# Antibody Fv design against a Flavobacterium HicB family antitoxin

The target was a type II toxin-antitoxin system HicB family antitoxin from Flavobacterium.

Target sequence: MKIIKIIVEETKDGFTAYADNIEGIYAGGDTLQEVKQSVLNAIRLLKENNTPENVPDVLKGDYQITYS

Starting Fv, numbered sequentially along each chain: VH: EVQLVESGGGLVQPGGSLRLSCAASGFTISSYRMHWVRQAPGKGLEWVAYIRIRRGSIYYADSVKGRFTISADTSKNTAYLQMNSLRAEDTAVYYCARRDLFFSAGWPAVDYWGQGTLVTVSS VL: DIQMTQSPSSLSASVGDRVTITCRASQSIISGLAWYQQKPGKAPKLLIYSASNLQSGVPSRFSGSRSGTDFTLTISSLQPEDFATYYCQQSRDLVELTFGQGTKVEIK

Here is the predicted structure of the unmutated complex.
């Protein structure tokens, strides 16, 4: 089981998020729930927009997402 | 089709005032982050002001704080920049710009700019 | 405050040349960087967002990359319509837009 560690930051006007261990996962929203949904969408888009050999290994199989 | 059209620029003496308008079409300004960005002749781009209508968020660059006021009229889909106590260094082309509220496909940038309106502050 | 230092301030190149422009952020902005092209008398045009994502309708000869706080715009084979001024802009901050000083690309 691989872990995707998402770092969430509150900004002056909203929230941003990025993956600690994956390039290309960036998300934003006005609430934590919106950010979590945006993270799921970002992961889907990364998989869709890359050839299989370019998908990060942590996304190739079972993984768990943690938020901090 | 997304368009931003600035108007209201002109020649004004130092200490004077002008009001710029940014008429938007093809999208609803309350659904985006709206910015004013200026460019002095022969110089680079400088952020001026930000408005996010639904949250009531407004921010200014330090160089214009207390002199400029950004606002919007959602019924006209138009943003405004009221510029008071104008100085020579405010001379620039003023652009209206939009940026997405939310993102999942990377950090959003300014995807549409107006053509700009020239403000000249000269004695 | 995040500052963006862009280099070079100008360069001369010929059609077909590979052109590289660099932008450095004063602190981490992750991949929150955009590149714009501006021709005289025109508004800027978005080329690259999120450091390396090509904006729709932009030719594939444009590409962006990141190494830490150093960002690079590359034009793989310069075309006549590419002579312009290029700006980087930090987009990590959702409120402020901070631009580099610009790079003027001129015909040799």
């Amino acid at each position: 089981m691989k872990i995707i560690k998402i770092i969430v930051e509150e900004t002056k006007d909203g929230f941003t998020a990025y993956a600690d261990n994956i390039e290309g996962i960036y998300a934003g929203g006005d609430t934590l729930q919106e950010v979590k949904q945006s993270v799921l969408n970002a992961i889907r888009l990364l998989k869709e927009n890359n050839t299989p050999e370019n998908v990060p290994d942590v996304l190739k199989g079972d993984y768990q997402i943690t938020y901090s | 089709e997304v368009q931003l059209v600035e108007s209201g620029g002109g020649l004004v003496q130092p200490g004077g005032s002008l009001r710029l308008s940014c008429a938007a079409s093809g999208f609803t300004i309350s659904s985006y982050r709206m910015h004013w960005v200026r460019q002095a002749p022969g110089k680079g781009l400088e952020w001026v002001a930000y408005i996010r209508i639904r949250r009531g968020s407004i921010y200014y660059a330090d160089s214009v704080k207390g002199r400029f006021t950004i606002s919007a009229d959602t019924s006209k889909n138009t943003a405004y920049l009221q510029m008071n106590s104008l100085r020579a260094e405010d001379t620039a082309v003023y652009y209206c710009a939009r940026r997405d509220l939310f993102f999942s496909a990377g950090w959003p940038a300014v995807d549409y700019w107006g053509q700009g309106t020239l403000v000249t502050v000269s004695s | 405050d995040i500052q963006m230092t862009q280099s070079p301030s100008s360069l001369s190149a010929s059609v077909g040349d590979r052109v590289t422009i660099t932008c450095r952020a004063s602190q981490s902005i992750i991949s929150g960087l955009a590149w714009y092209q501006q021709k005289p008398g025109k508004a800027p045009k978005l080329l690259i967002y999120s450091a390396s994502n090509l904006q729709s309708g932009v030719p594939s000869r444009f590409s962006g990359s990141r190494s830490g706080t150093d960002f690079t715009l590359t034009i793989s084979s310069l075309q006549p319509e590419d002579f312009a001024t290029y700006y980087c802009q930090q987009s990590r901050d959702l409120v402020e837009l901070t631009f580099g000083q610009g790079t003027k690309v001129e015909i040799k």

All structures and binding effects described here were computed, and none were measured.

Round 1. When heavy-chain Arg33 to Ile, Ser57 to Arg and Phe103 to Tyr were introduced into the starting design, predicted binding declined. In CDR-H1, Ile33 lost arginine's salt bridge and backbone hydrogen bond to target Asp13, although Arg57 in CDR-H2 gained a salt bridge there. In CDR-H3, Tyr103 still touched target Ala27 and Gly28 but lost Thr16, Tyr26 and the backbone hydrogen bond to Gly28. No single replacement could be blamed.

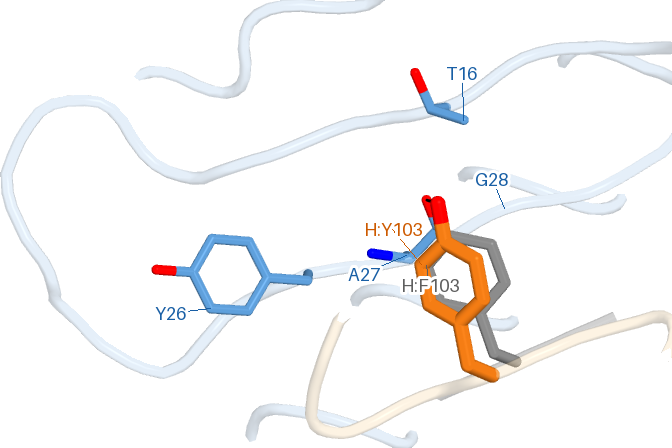
Heavy-chain Phe103 to Tyr, with the old side chain gray, the new one orange, and target Thr16, Tyr26, Ala27 and Gly28 blue. Here and below, any dashes link polar atoms that lie close in one sampled model; some don't hold up in repeat predictions, and the text doesn't count them.

Round 2. Edited by light-chain Glu96 to Pro, the binder was predicted to bind less strongly. This CDR-L3 glutamate had formed a salt bridge with target Lys12, which uncharged proline could not. Heavy-chain Arg33 also let go of target Asp13, so the cost here may have involved the wider Lys12–Asp13 loop.

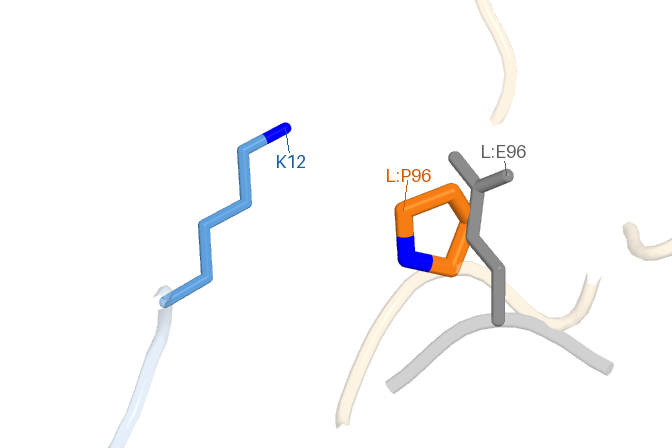
Light-chain Glu96 to Pro, with target Lys12.

Round 3. Against the target, the variant with heavy-chain Ser57 to Pro, Phe103 to Ser and Ala105 to Asp was predicted to perform far worse than the current lead, still the starting design. No reliable complex emerged. The replacements removed a hydrogen-bond donor to target Asp13 and a ring lying on the target's strands, and put a charge near its Tyr26 and Leu45. Any of these could have mattered.

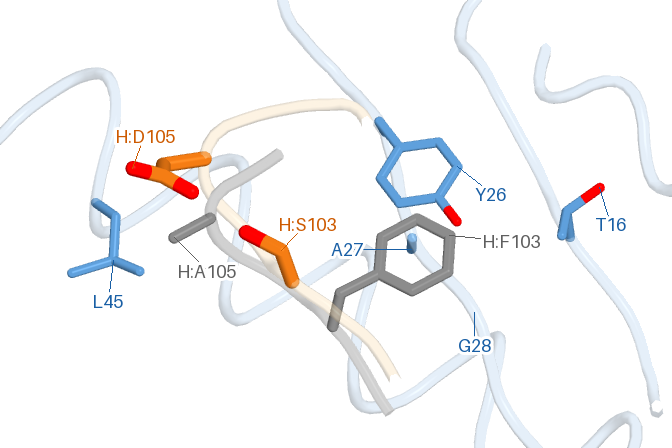
Heavy-chain Phe103 to Ser and Ala105 to Asp, with target Thr16, Tyr26, Ala27, Gly28 and Leu45.

Round 4. Carrying heavy-chain Tyr50 to Ala and Ser104 to His, the binder formed a modelled interaction that roughly matched the current lead's. Ala50 lost tyrosine's hydrogen bond to target Asp13. His104 only grazed target Asn41 and Leu45, whereas serine had hydrogen-bonded to the backbone of target Ser38. Heavy-chain Tyr59 and light-chain Val95 closed in on Asp13, perhaps compensating.

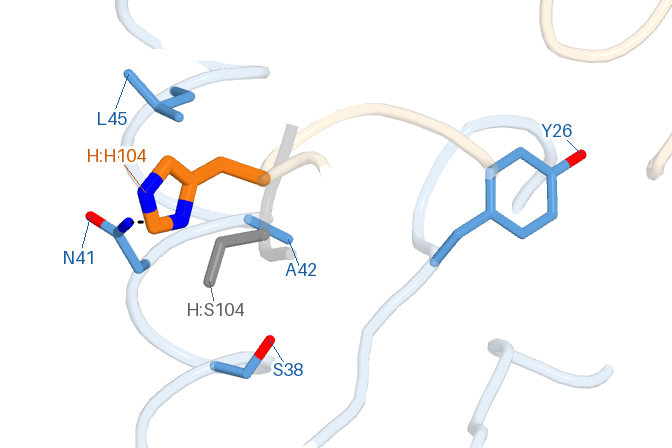
Heavy-chain Ser104 to His, with target Ser38, Asn41, Ala42 and Leu45.

Round 5. Light-chain Ile30 to Gly: a worse binder, by prediction. The CDR-L1 isoleucine had rested against target Tyr18 and Tyr26, and glycine made no lasting contact. A branched hydrocarbon covers aromatic rings well, so losing that cover was the likely cost.

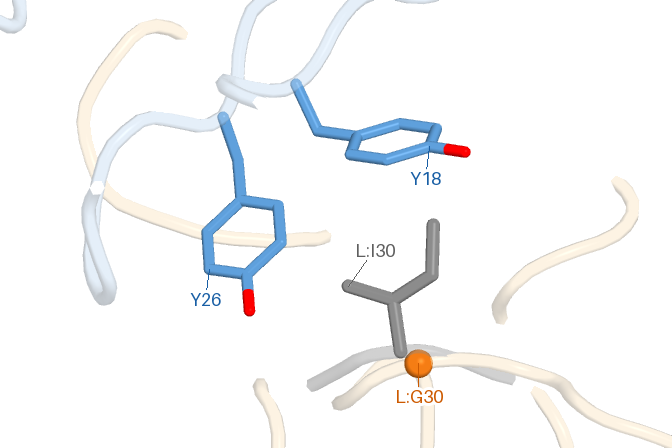
Light-chain Ile30 to Gly, with target Tyr18 and Tyr26.

Round 6. When heavy-chain Ser104 to Asn and Ala109 to Gly were introduced, predicted binding improved, and this variant became the current lead. Asn104 gave up serine's contacts with target Ser38, Asn41 and Ala42 and merely brushed Leu45. Position 109 had no persistent target contact before or after. Heavy-chain Arg55 gained packing against target Asp30, but the contacts did not readily explain the improvement.

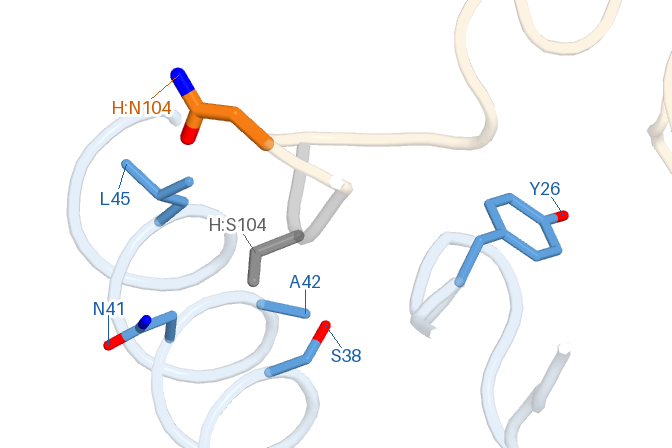
Heavy-chain Ser104 to Asn, with target Ser38, Asn41, Ala42 and Leu45.

Round 7. With heavy-chain Tyr50 to Ile and Tyr59 to His, the binder was expected to bind far less strongly than the current lead. Ile50 lost contact with target Asp13, while His59 still lay against target Lys12. Because Ala50 had been tolerated in round 4, the missing hydrogen bond alone seemed an insufficient explanation.

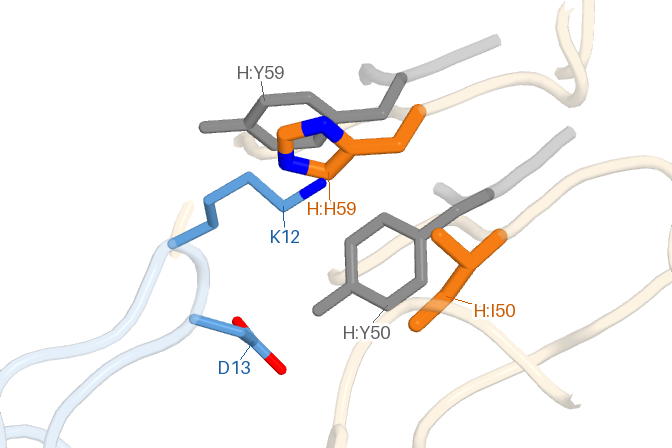
Heavy-chain Tyr50 to Ile and Tyr59 to His, with target Lys12 and Asp13.

Round 8. The variant with heavy-chain Gly106 to Asn and light-chain Ser50 to Tyr performed far worse than the current lead in the prediction. Asn106, like glycine, only skimmed target Tyr26. The new CDR-L2 tyrosine pressed against that ring, while light-chain Ser31 lost its hydrogen bond and packing there. The added bulk may have displaced a neighbour.

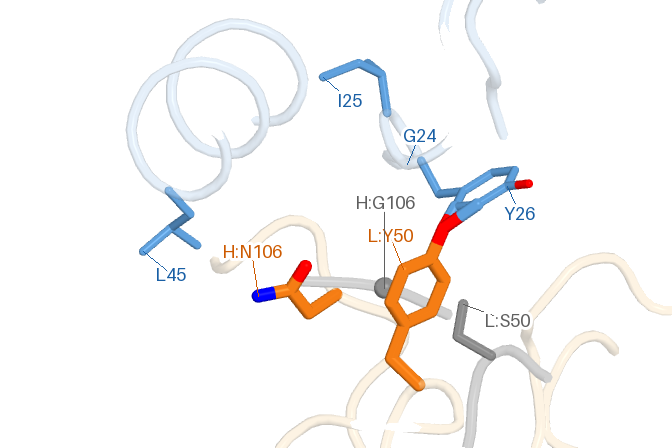
Light-chain Ser50 to Tyr and heavy-chain Gly106 to Asn, with target Gly24, Ile25, Tyr26 and Leu45.

Round 9. Carrying heavy-chain Arg55 to Leu, Ser57 to Gly and Gly106 to Leu, the binder had a far weaker predicted interaction than the current lead. It could not be placed reliably on the target. Arg55 had reached target Asp13 and Asp30, and Ser57 had hydrogen-bonded to Asp13. Stripping charged and polar partners from these aspartates plausibly hurt, as might leucine's bulk beside target Tyr26.

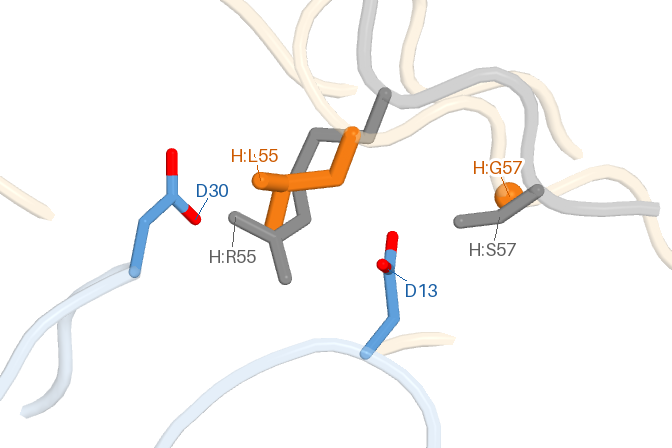
Heavy-chain Arg55 to Leu and Ser57 to Gly, with target Asp13 and Asp30.

Round 10. Heavy-chain Tyr50 to Asp and Asn104 to Arg: a far worse predicted binder. Again the model found no dependable arrangement. Asp50 put a negative charge where tyrosine had hydrogen-bonded to target Asp13, suggesting repulsion, though the long arginine near target Leu45 could also have contributed.

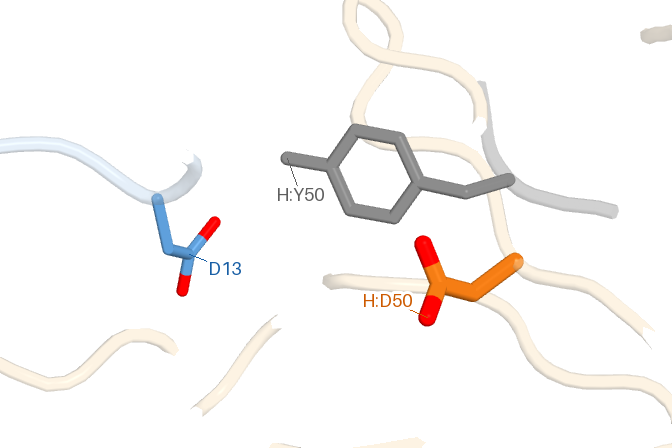
Heavy-chain Tyr50 to Asp, with target Asp13.

Round 11. When heavy-chain Ser57 to Arg and Trp107 to Gly were introduced with light-chain Leu94 to Ile, predicted binding held about steady, and the current lead stayed. Gly107 lost tryptophan's contacts with target Thr16, Tyr18 and Tyr26. Arg57 gained a salt bridge to target Asp13 as heavy-chain Arg55 lost its own. Ile94 kept target Thr16 and exchanged Gly14 for Thr11. Heavy-chain Pro108 moved onto Tyr26, perhaps offsetting the missing ring.

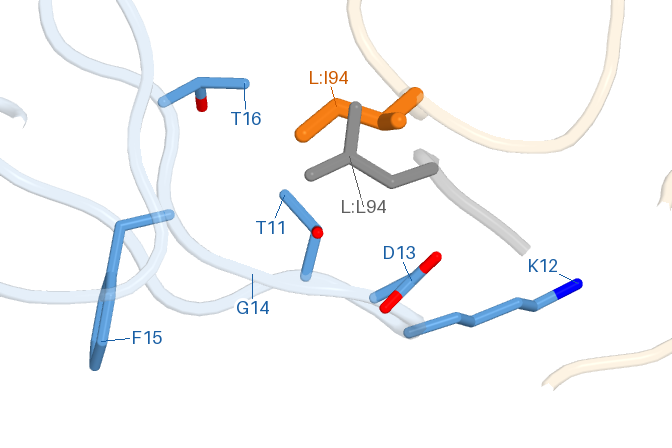
Light-chain Leu94 to Ile, with target residues Thr11 through Thr16.

Round 12. Edited by light-chain Ser31 to Gly, the binder was predicted to bind more strongly and became the current lead. Glycine surrendered serine's hydrogen bond to target Tyr26 and scarcely touched the ring. However, light-chain Ser50 now packed against Tyr26, and heavy-chain Phe103 reached target Gly29. Removing the side chain may have let its neighbours settle closer.

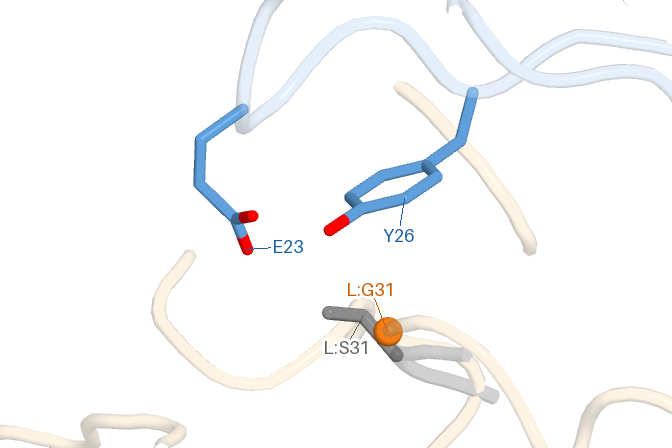
Light-chain Ser31 to Gly, with target Glu23 and Tyr26.

Round 13. The variant with heavy-chain Ser57 to Arg and Phe103 to Tyr plus light-chain Leu94 to Pro was predicted to outperform the current lead, and replaced it. Arg57 traded serine's hydrogen bond to target Asp13 for packing there and a hydrogen bond to the target's Lys12 backbone. Tyr103 moved from the target's strand to its helix, contacting Glu34, Gln37 and Ser38, polar surroundings that could suit a hydroxyl-bearing ring. Pro94 lay against target Thr11 and Thr16. Both heavy-chain replacements had appeared in round 1, so their value apparently depended on context, perhaps including the retained heavy-chain Arg33.

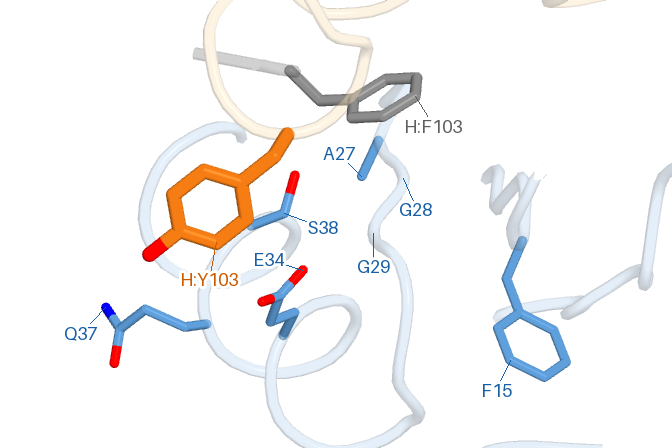
Heavy-chain Phe103 to Tyr, with target Ala27, Gly28, Gly29, Glu34, Gln37 and Ser38.

Round 14. Carrying heavy-chain Trp107 to Ile, the binder formed a weaker modelled interaction than the current lead. Tryptophan had spanned target Thr16, Tyr18 and Tyr26 and hydrogen-bonded to the Ala27 backbone. Isoleucine, smaller and without a side-chain donor, kept only Tyr26, which probably explained the decline in this setting.

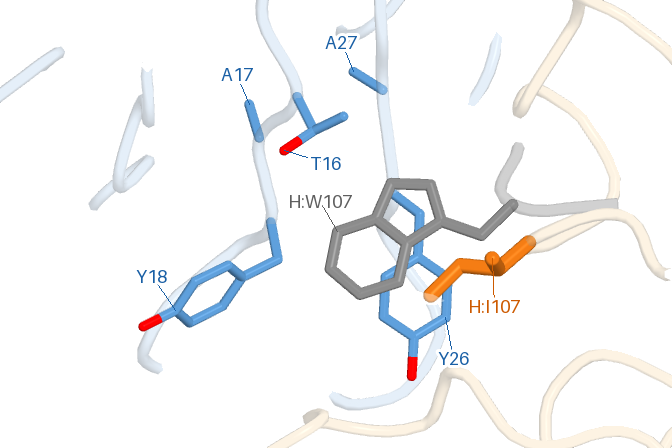
Heavy-chain Trp107 to Ile, with target Thr16, Tyr18, Tyr26 and Ala27.

Round 15. Heavy-chain Trp107 to Ala: a far worse binder, as computed. Alanine held no stable target contact, the Fv shifted, and heavy-chain Arg55 lost its salt bridge to target Asp13. The large ring seemed to anchor this lead, although round 11 had shown that a different combination could manage without it.

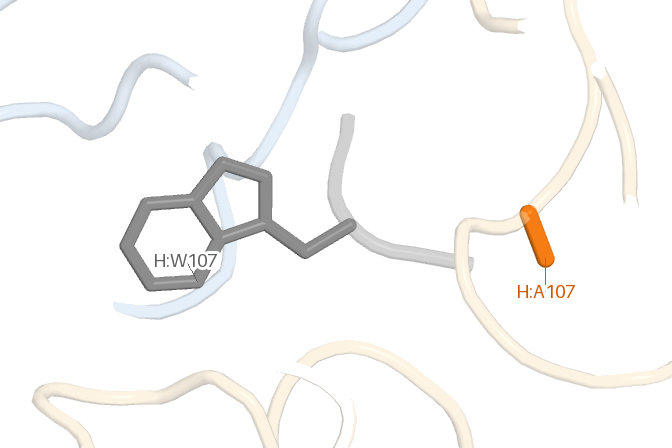
Heavy-chain Trp107 to Ala, with the old binder laid onto the new pose and no target residue close enough to draw.

Round 16. When heavy-chain Trp107 to Tyr and light-chain Gly31 to Leu were introduced, predicted binding declined sharply. Tyr107 retained only target Tyr26, Leu31 pressed on the same ring, and the Fv changed position. Reduced coverage of the target's strands, crowding at Tyr26, or both could have been responsible.

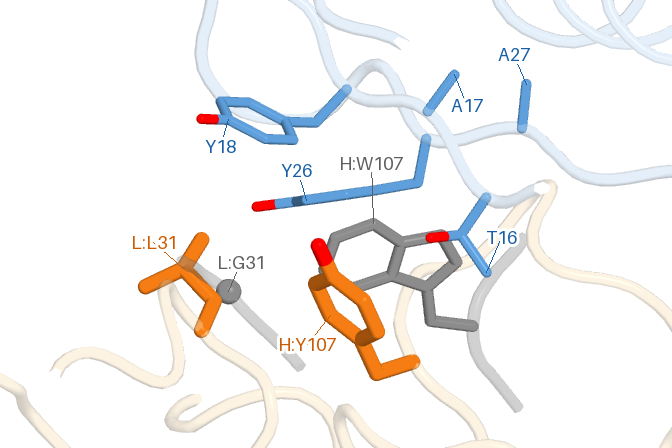
Heavy-chain Trp107 to Tyr and light-chain Gly31 to Leu, with target Thr16, Tyr18, Tyr26 and Ala27.

Round 17. With heavy-chain Gly106 to Asn and light-chain Gly31 to Ala and Glu96 to Pro, the binder was predicted to bind about as strongly as the current lead, which was kept. Asn106 and Ala31 both packed against target Tyr26, possibly balancing Pro96's lost salt bridge to target Lys12. Asn106's tolerance here cast suspicion on light-chain Tyr50 in round 8, without isolating it.

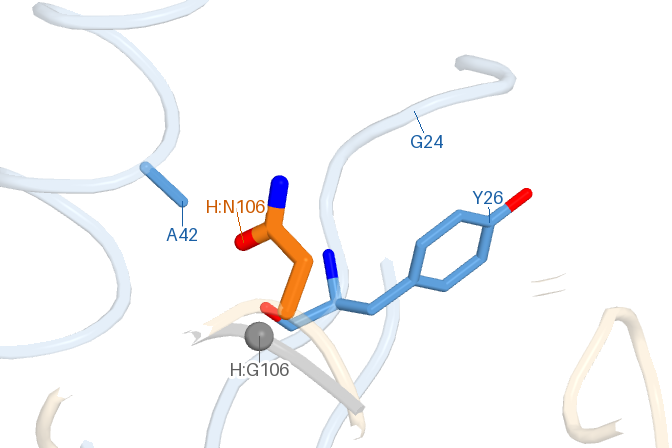
Heavy-chain Gly106 to Asn, with target Gly24, Tyr26 and Ala42.

The best design came from round 13 and was predicted to bind far better than the start. It carried heavy-chain Ser57 to Arg, Phe103 to Tyr, Ser104 to Asn and Ala109 to Gly, with light-chain Ser31 to Gly and Leu94 to Pro.

Final sequence: VH: EVQLVESGGGLVQPGGSLRLSCAASGFTISSYRMHWVRQAPGKGLEWVAYIRIRRGRIYYADSVKGRFTISADTSKNTAYLQMNSLRAEDTAVYYCARRDLFYNAGWPGVDYWGQGTLVTVSS VL: DIQMTQSPSSLSASVGDRVTITCRASQSIIGGLAWYQQKPGKAPKLLIYSASNLQSGVPSRFSGSRSGTDFTLTISSLQPEDFATYYCQQSRDPVELTFGQGTKVEIK

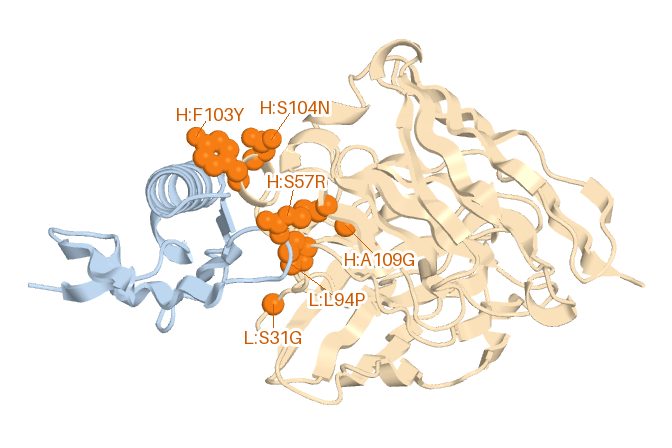
The final complex, with the target pale blue, the binder pale orange, and side chains differing from the start as orange spheres.

The predictions favored positive charge around target Asp13 and Asp30, supplied by heavy-chain arginines 33, 52, 54, 55 and 57, with light-chain Glu96 opposite target Lys12. On the target's strands, they favored broad hydrophobic cover from heavy-chain Trp107 and light-chain Ile30 across Tyr18 and Tyr26, with tiny light-chain Gly31 alongside. Heavy-chain Tyr103 on the target's helix was supported only in combination.

The predictions argued against shrinking light-chain Ile30 or, without compensating changes, removing heavy-chain Trp107 or light-chain Glu96. Less certainly, since these came in groups, they disfavored removing arginines or adding acid near target Asp13, and bulky residues at light-chain positions 31 and 50 beside target Tyr26.